# A nanobody against a Dyadobacter META domain-containing protein

The starting nanobody lies across a set of strands on its target, a META domain-containing protein from Dyadobacter. Structures and binding effects here are model predictions, so experiments could show something different.

Target: MLTLALANLSCRQEASLQRDLELTGSWKLESIVEDNVQMPATNNQLVTSMVFKDKGELEARTASNFISGYYETGQQNTMQIAGGGTQRTETAWGERFINALPAIDHYELKPDRLILYYQNTNQLIFSRMIQ

Starting nanobody: QVQLQESGGGLVQAGGSLRLSCAASGSISSSAFITWYRQAPGKQREWVATMLPGGILQYASSVEGRFTLSRDNAKNTVYLQMNSLKPEDTAVYYCNLAKESKFYWGQGTQVTVSS

The two are predicted to dock like this:
């Protein structure tokens, strides 16, 4: 019963770990989903980005501010972020992004797409940056 | 292992002030991030303020100008001075310490602001 399921889950867990190793790198924020309303980035907002580093450090940027901090991932794609940065005035978009970061609790990772979930079903949706 | 304990919450009328304390069981590294969050019933956890490495202070726009972070290294304690309190500031306030990619949470202290 569970022996066959554990064998299949072990193979899927190894593939998931390979995808989790792809979390590191640079990601551009493409849209925010809050209360089931999707808000895609406009041209000025496309500079909003995150960099996940190998040893649990992160950096993030809005058009106005730079953020640095730490992240931790765990089983079942859980995630936690602590960070802060410069205090220049934010747009509503930048404010939503910055305020979402401490509330992130899990993620979904695909080869060219990262989704960070916060406060149940709200989402930050990213694409991988080429640089 | 770091233990965090919040205190100083209570009931206050709108326009009043409270000072929250976050006491750590050991010294707080200069490279640590110390963050206050709050969560009201039925609402999302909200970032309030962060003390970054180097003593840089950052505040959410909803509290900027009214709340002030400070620390006392001799007491291993971080403070959140909350002035000009509003009913929407009502929440359980949590202290978080993040260092070397590890996160430590307190159990929270209740702040209630009556109109």
């Amino acid at each position: 019963m569970l022996t066959l399921a554990l064998a299949n889950l072990s193979c899927r867990q190894e593939a998931s770990l390979q995808r989790d190793l792809e979390l590191t790198g640079s990601w551009k924020l493409e849209s925010i989903v809050e209360d089931n309303v999707q808000m895609p980035a406009t041209n000025n907002q496309l500079v909003t980005s995150m960099v996940f580093k190998d040893k649990g450090e992160l950096e993030a940027r809005t058009a106005s501010n730079f953020i640095s901090g730490y992240y931790e991932t765990g089983q079942q794609n859980t995630m936690q972020i602590a960070g802060g940065g410069t205090q220049r005035t934010e747009t509503a978009w930048g404010e939503r992004f910055i305020n979402a970061l401490p509330a992130i609790d899990h993620y979904e990772l695909k080869p060219d797409r990262l989704i960070l979930y916060y406060q149940n079903t709200n989402q930050l949706i990213f694409s991988r940056m080429i640089q | 292992q770091v233990q965090l304990q919040e205190s100083g919450g209570g009931l206050v009328q709108a326009g009043g002030s409270l000072r929250l304390s976050c006491a750590a069981s050991g010294s707080i590294s200069s490279s640590a991030f110390i963050t206050w969050y709050r969560q009201a019933p039925g609402k999302q956890r909200e970032w309030v303020a962060t003390m970054l490495p180097g003593g840089i202070l950052q505040y959410a726009s909803s509290v900027e100008g009214r709340f002030t972070l400070s620390r006392d290294n001799a007491k291993n304690t971080v403070y959140l001075q909350m002035n000009s309190l509003k009913p929407e500031d009502t929440a359980v306030y949590y202290c978080n310490l993040a260092k070397e990619s590890k996160f430590y949470w307190g159990q929270g202290t209740q702040v209630t602001v009556s109109s």

Residues are numbered sequentially, without an antibody numbering scheme. The binder's CDR3 loop lays Phe103 across target Tyr70 to Glu72 and Gln80 to Ala82. Phe33 in CDR1 and Leu52 in CDR2 sit along the target's glycine run, Gly83 to Gly85, while framework Trp47 meets target Pro102. Each candidate carries replacements in the binder and is compared with the baseline, the best design so far.

## CDR3 and the target strands

The first candidate carries S101D and F103K. Ser101 hydrogen-bonds to the backbone of target Lys55 and Gly56, and Phe103 covers the strands. Swapped into the baseline, the pair is predicted to impair binding. No reliable pose emerges, but burying charges where neutral groups sat could be costly.

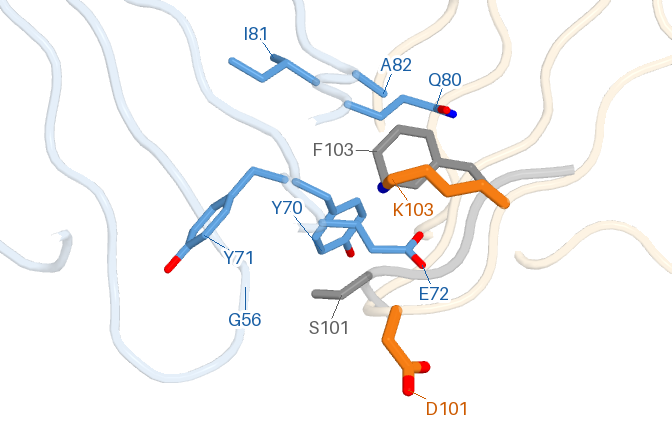
F103K and S101D overlaid on the earlier pose near target Gly56, Tyr70 and Ala82, with old side chains gray, new ones orange and target residues blue. The close-ups each come from a single predicted structure, whose polar contacts are dashed; the text follows the consensus of the predictions, so the two can differ.

Next come Y59D and F103V. Tyr59 has no lasting target contact, whereas Phe103 has a broad one. The complex is likely looser than with the baseline. Its arrangement is uncertain, though valine is probably too short to cover what the ring covered.

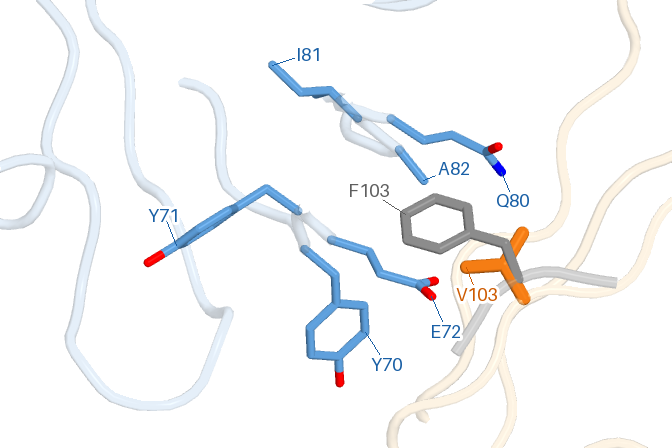
F103V overlaid on the earlier pose near target Tyr70, Glu72 and Ala82.

F33L, L57R and K99W follow. Phe33 rests on target Ser68 to Tyr70 and Gly83, Leu57 makes a backbone hydrogen bond with target Gln87, and Lys99 grazes target Tyr70. The binder is expected to hold on more loosely than the baseline. Without a dependable pose, the contacts cannot say why.

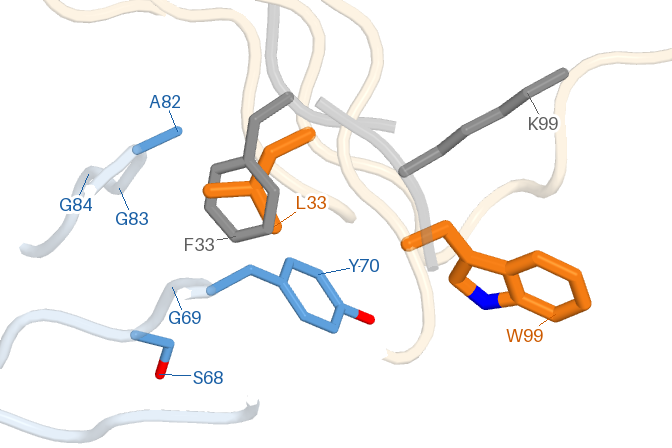
F33L and K99W near target Ser68, Tyr70 and Gly83.

Now consider S31L, E100F and S101N. Ser31 and Glu100 only brush target Tyr70, while Ser101 bonds to the target backbone. If you make these replacements, predicted binding goes down. The placement becomes unclear, and extra hydrophobic bulk near Tyr70 apparently brings no net benefit here.

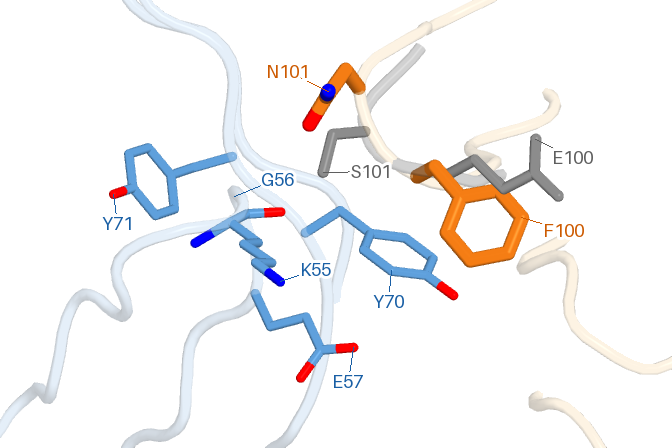
S101N and E100F overlaid on the earlier pose near target Lys55, Glu57 and Tyr70.

## The rings and their neighbors

F33Y and F103Y add a hydroxyl to each of the rings flanking target Tyr70. The prediction is a regression from the baseline, with no trustworthy pose. A buried hydroxyl needs a hydrogen-bond partner, and one of these may lack it.

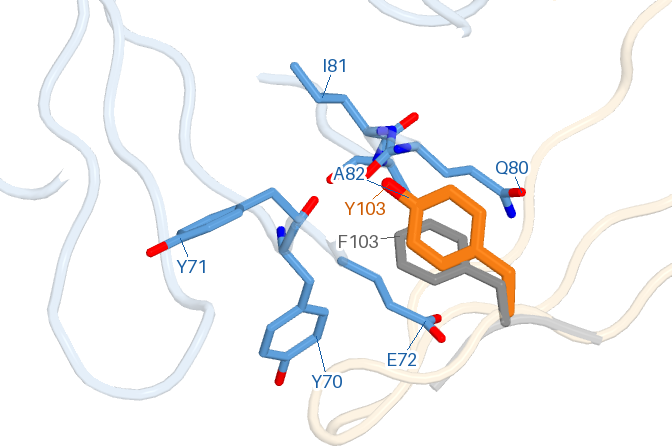
F103Y overlaid on the earlier pose near target Tyr70, Gln80 and Ile81.

L52M and E100L alter the leucine lying on target Gly84 and Gly85 and the glutamate skimming target Tyr70. Together they impair modelled binding. The pose is unresolved and the cause unclear, although methionine's flexibility can make it costlier to hold in place.

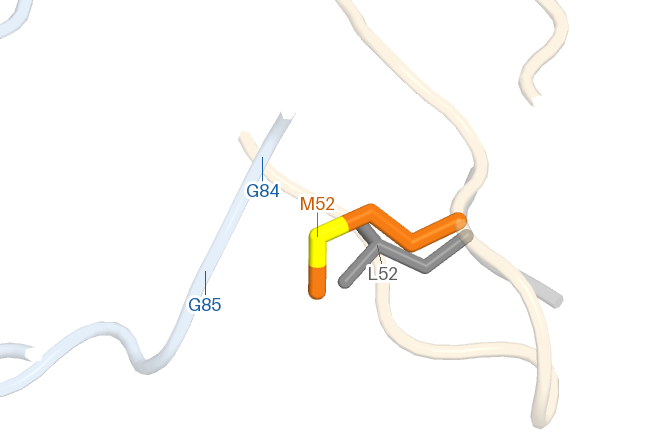
L52M near target Gly84 and Gly85.

T50S trims a residue without steady target contact, and F103Q replaces the ring spanning the strands. This complex is likely looser than the baseline's. No firm pose results, but a polar glutamine is plausibly a poor substitute for a flat hydrophobic face.

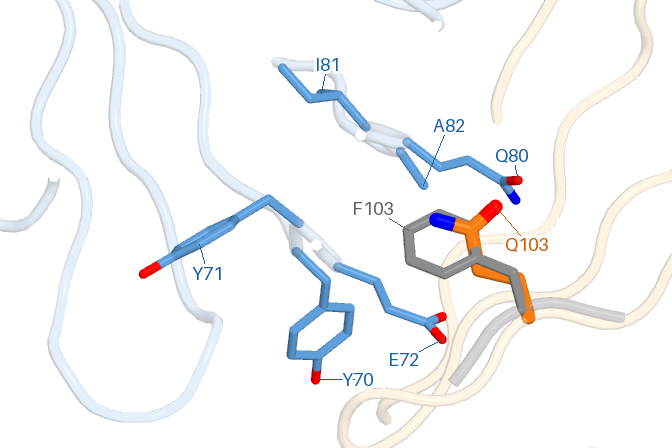
F103Q overlaid on the earlier pose near target Tyr70, Glu72 and Ala82.

Another candidate combines F33Y, E100R and S101R. Phe33 lies by target Ser68, Glu100 at the edge of target Tyr70, and Ser101 against target Gly56. The binder is predicted to hold on more tightly, and it becomes the baseline.

Tyr33 now hydrogen-bonds to the backbone of target Ser68. Arg100 forms a salt bridge with target Glu57, despite nearing the like charge of target Lys55. Arg101 gives up serine's hydrogen bonds and leans on that lysine, and Trp105 gains a hydrogen bond to target Gln80. The new polar pairings may explain the gain, though no replacement is isolated. They also cast suspicion on F103Y in the earlier tyrosine pair.

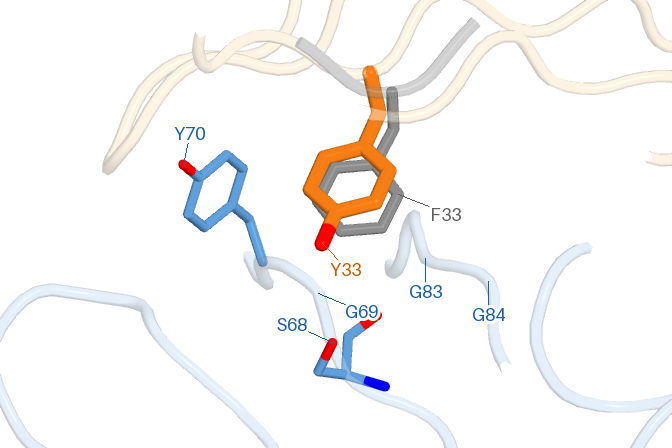
F33Y near target Ser68, Tyr70 and Gly83.

## Between the glycine run and Lys55

L52Y and A98F enlarge Leu52, which sits on target Gly84, and Ala98, which lightly meets target Tyr70 and Ala82. If you make both, predicted binding falls sharply. No convincing pose appears; perhaps two more rings cannot fit around Tyr33.

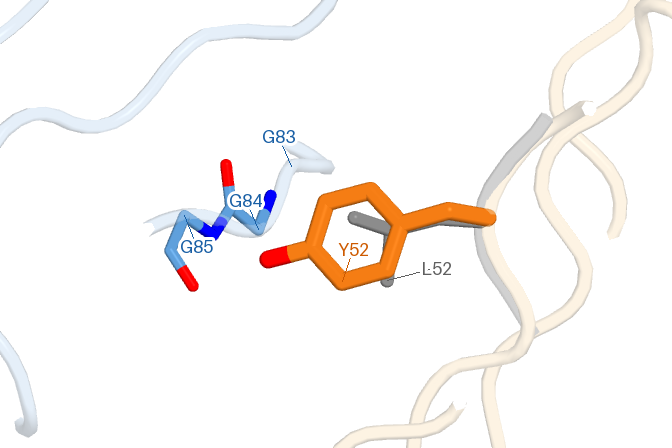
L52Y overlaid on the earlier pose near target Gly83, Gly84 and Gly85.

K99M, R101T and F103S all lie in CDR3. Lys99 grazes target Tyr70, Arg101 rests on target Lys55, and Phe103 covers the strands. The computed result is a large regression. The pose is uncertain, but serine would probably leave most of the ring's footprint bare.

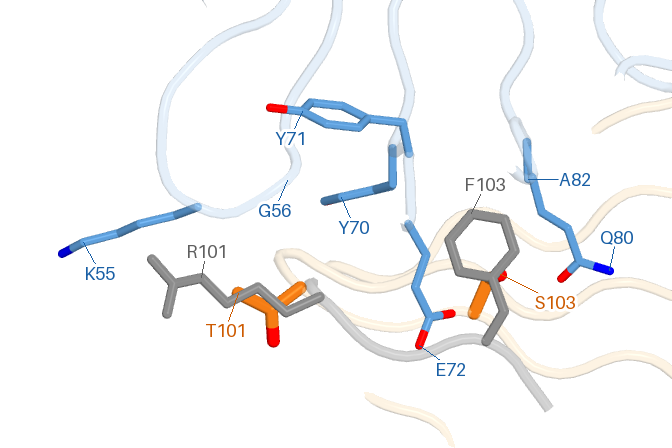
F103S and R101T near target Lys55, Tyr70 and Ala82.

Q58F, R101W and F103K come next. Gln58 hydrogen-bonds to the backbone of target Gly85, while Arg101 and Phe103 sit as just described. Swapped into the baseline, they severely impair predicted binding. With no settled pose, the loss of both glutamine's polar group and the Phe103 ring is a reasonable guess at the cause.

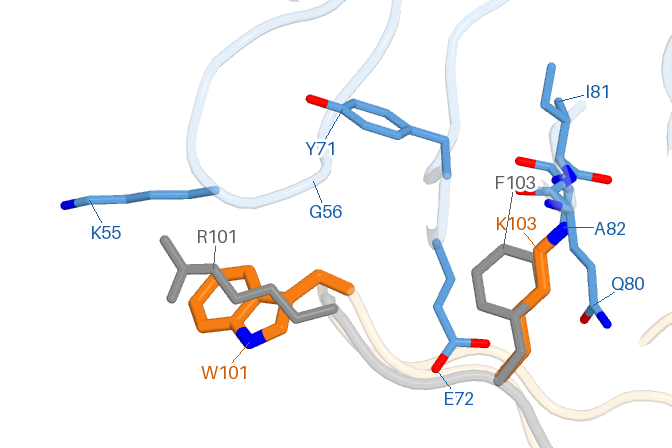
F103K and R101W overlaid on the earlier pose near target Lys55, Glu72 and Ala82.

Y33M and L52Y replace the tyrosine bonded to target Ser68 and the leucine on target Gly84. The complex is likely tighter than with the baseline, and both replacements carry forward.

Tyr52 takes over the bond to the Ser68 backbone and adds one to the Gly84 backbone. Met33 lies against target Gly69, Tyr70, Ala82 and Gly83. Framework Tyr37 gains a hydrogen bond to the Gly83 backbone, while both CDR3 arginines ease off target Lys55. Glycines leave their backbone accessible, which suits a tyrosine hydroxyl. Since L52Y fared badly alongside Tyr33 and Phe98, the pliable methionine may be making room for it.

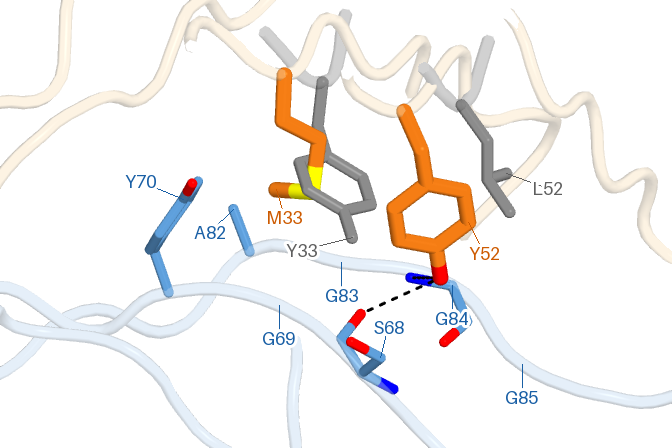
Y33M and L52Y near target Ser68, Ala82 and Gly84.

## Around Tyr70 and Ser68

A98L and R100K change the alanine now resting on target Tyr70 and the arginine now only brushing target Lys55. Afterward, the binder is expected to hold on far more loosely. No reliable pose is found, and these modest contacts do not explain so large a drop.

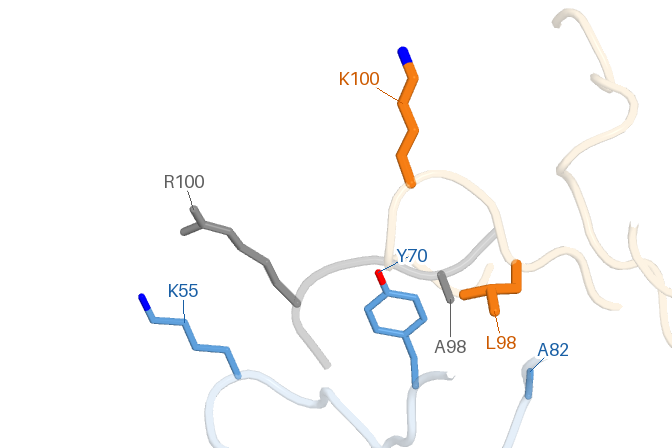
A98L and R100K near target Lys55, Tyr70 and Ala82.

S31P and Y52W affect Ser31, at the fringe of target Tyr70, and Tyr52, bonded to target Ser68 and Gly84. If you make them, modelled binding goes down steeply, leaving the pose in doubt. Tryptophan is larger and lacks the hydroxyl, and proline could also distort CDR1.

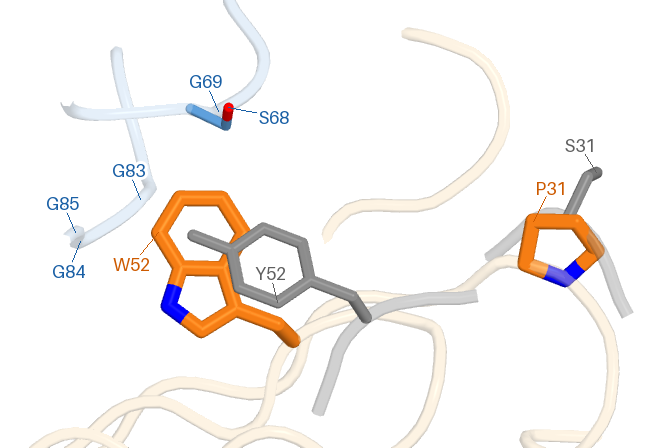
Y52W and S31P near target Ser68, Gly83 and Gly84.

A98F and K99Q replace the alanine against target Tyr70 and the lysine that just reaches it. The prediction is an improvement, and this candidate becomes the baseline.

Phe98 rests on Tyr70, while Gln99 makes no lasting target contact. Binder Lys102 gains a salt bridge with target Glu72, Arg101 returns to target Lys55, and Gln44 shifts its hydrogen bond from target Asn99 to Gln119. Ring-to-ring contact may help, as may the rearranged neighbors. A98F also appeared in a losing candidate, so its value probably depends on its surroundings.

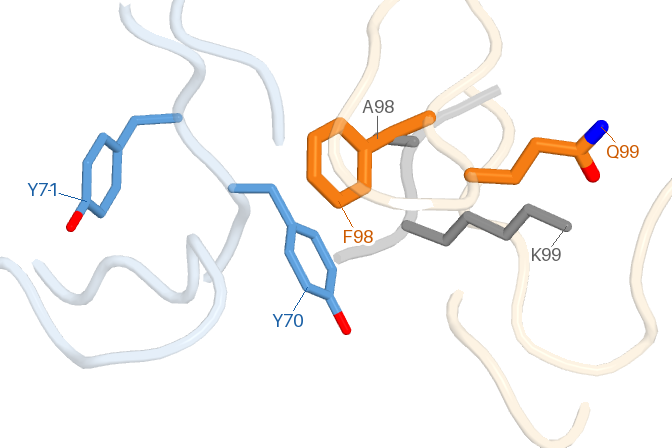
A98F and K99Q near target Tyr70 and Tyr71.

M33Y and Y52M exchange the methionine on target Tyr70, Ala82 and Gly83 with the tyrosine bonded to target Ser68 and Gly84. The swap is predicted to impair binding greatly. The binder adopts a different pose, with Tyr33 bonded to the Gly83 backbone and Met52 over at target Pro102. Losing Tyr52's hydrogen bonds may release the original arrangement.

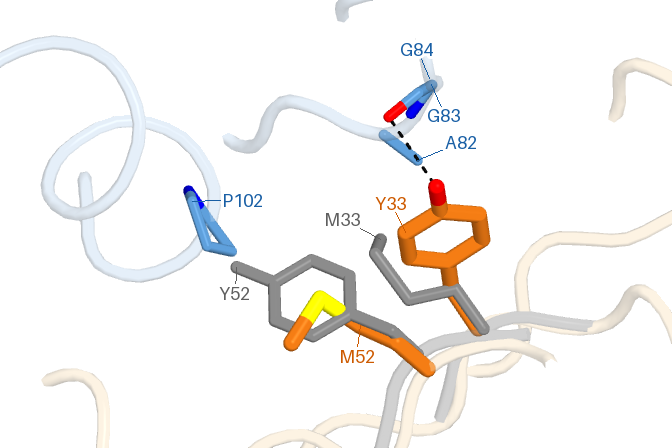
M33Y and Y52M near target Ala82, Gly83, Gly84 and Pro102, with the old binder overlaid on the new pose.

## The whole interface

The best design carries F33M, L52Y, A98F, K99Q, E100R and S101R. It is predicted to bind far better than the start, with a confidently modelled interface.

Final nanobody: QVQLQESGGGLVQAGGSLRLSCAASGSISSSAMITWYRQAPGKQREWVATMYPGGILQYASSVEGRFTLSRDNAKNTVYLQMNSLKPEDTAVYYCNLFQRRKFYWGQGTQVTVSS

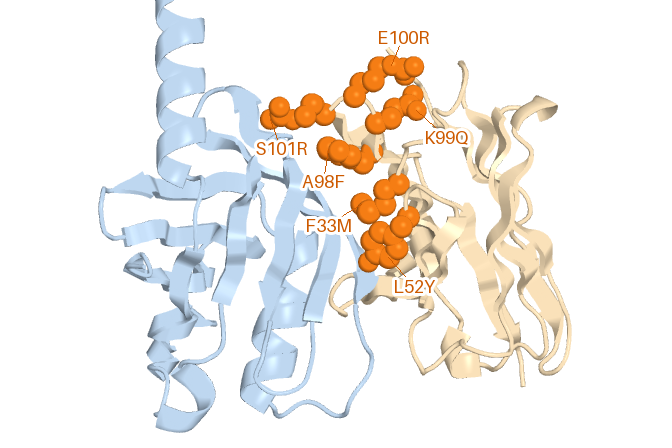
The final complex, with the target pale blue, the binder pale orange and side chains that differ from the start as orange spheres.

The predictions favor hydrophobic cover for the target strands: Phe103 across Tyr70 to Glu72 and Gln80 to Ala82, Phe98 against Tyr70, and a flexible Met33 beside them. They favor hydrogen bonds to the exposed target backbone at Ser68 and the glycine run, supplied by binder Tyr52, Tyr37, Trp47 and Gln58. At the rim, binder Lys102 pairs with target Glu72, and long polar side chains at binder positions 44 and 101 reach target Gln119 and Lys55.

They disfavor replacing Phe103, since every candidate that does so loses ground, although it never changes alone. They also argue against giving up the Tyr52 hydroxyl, or placing rings at binder positions 33, 52 and 98 all at once.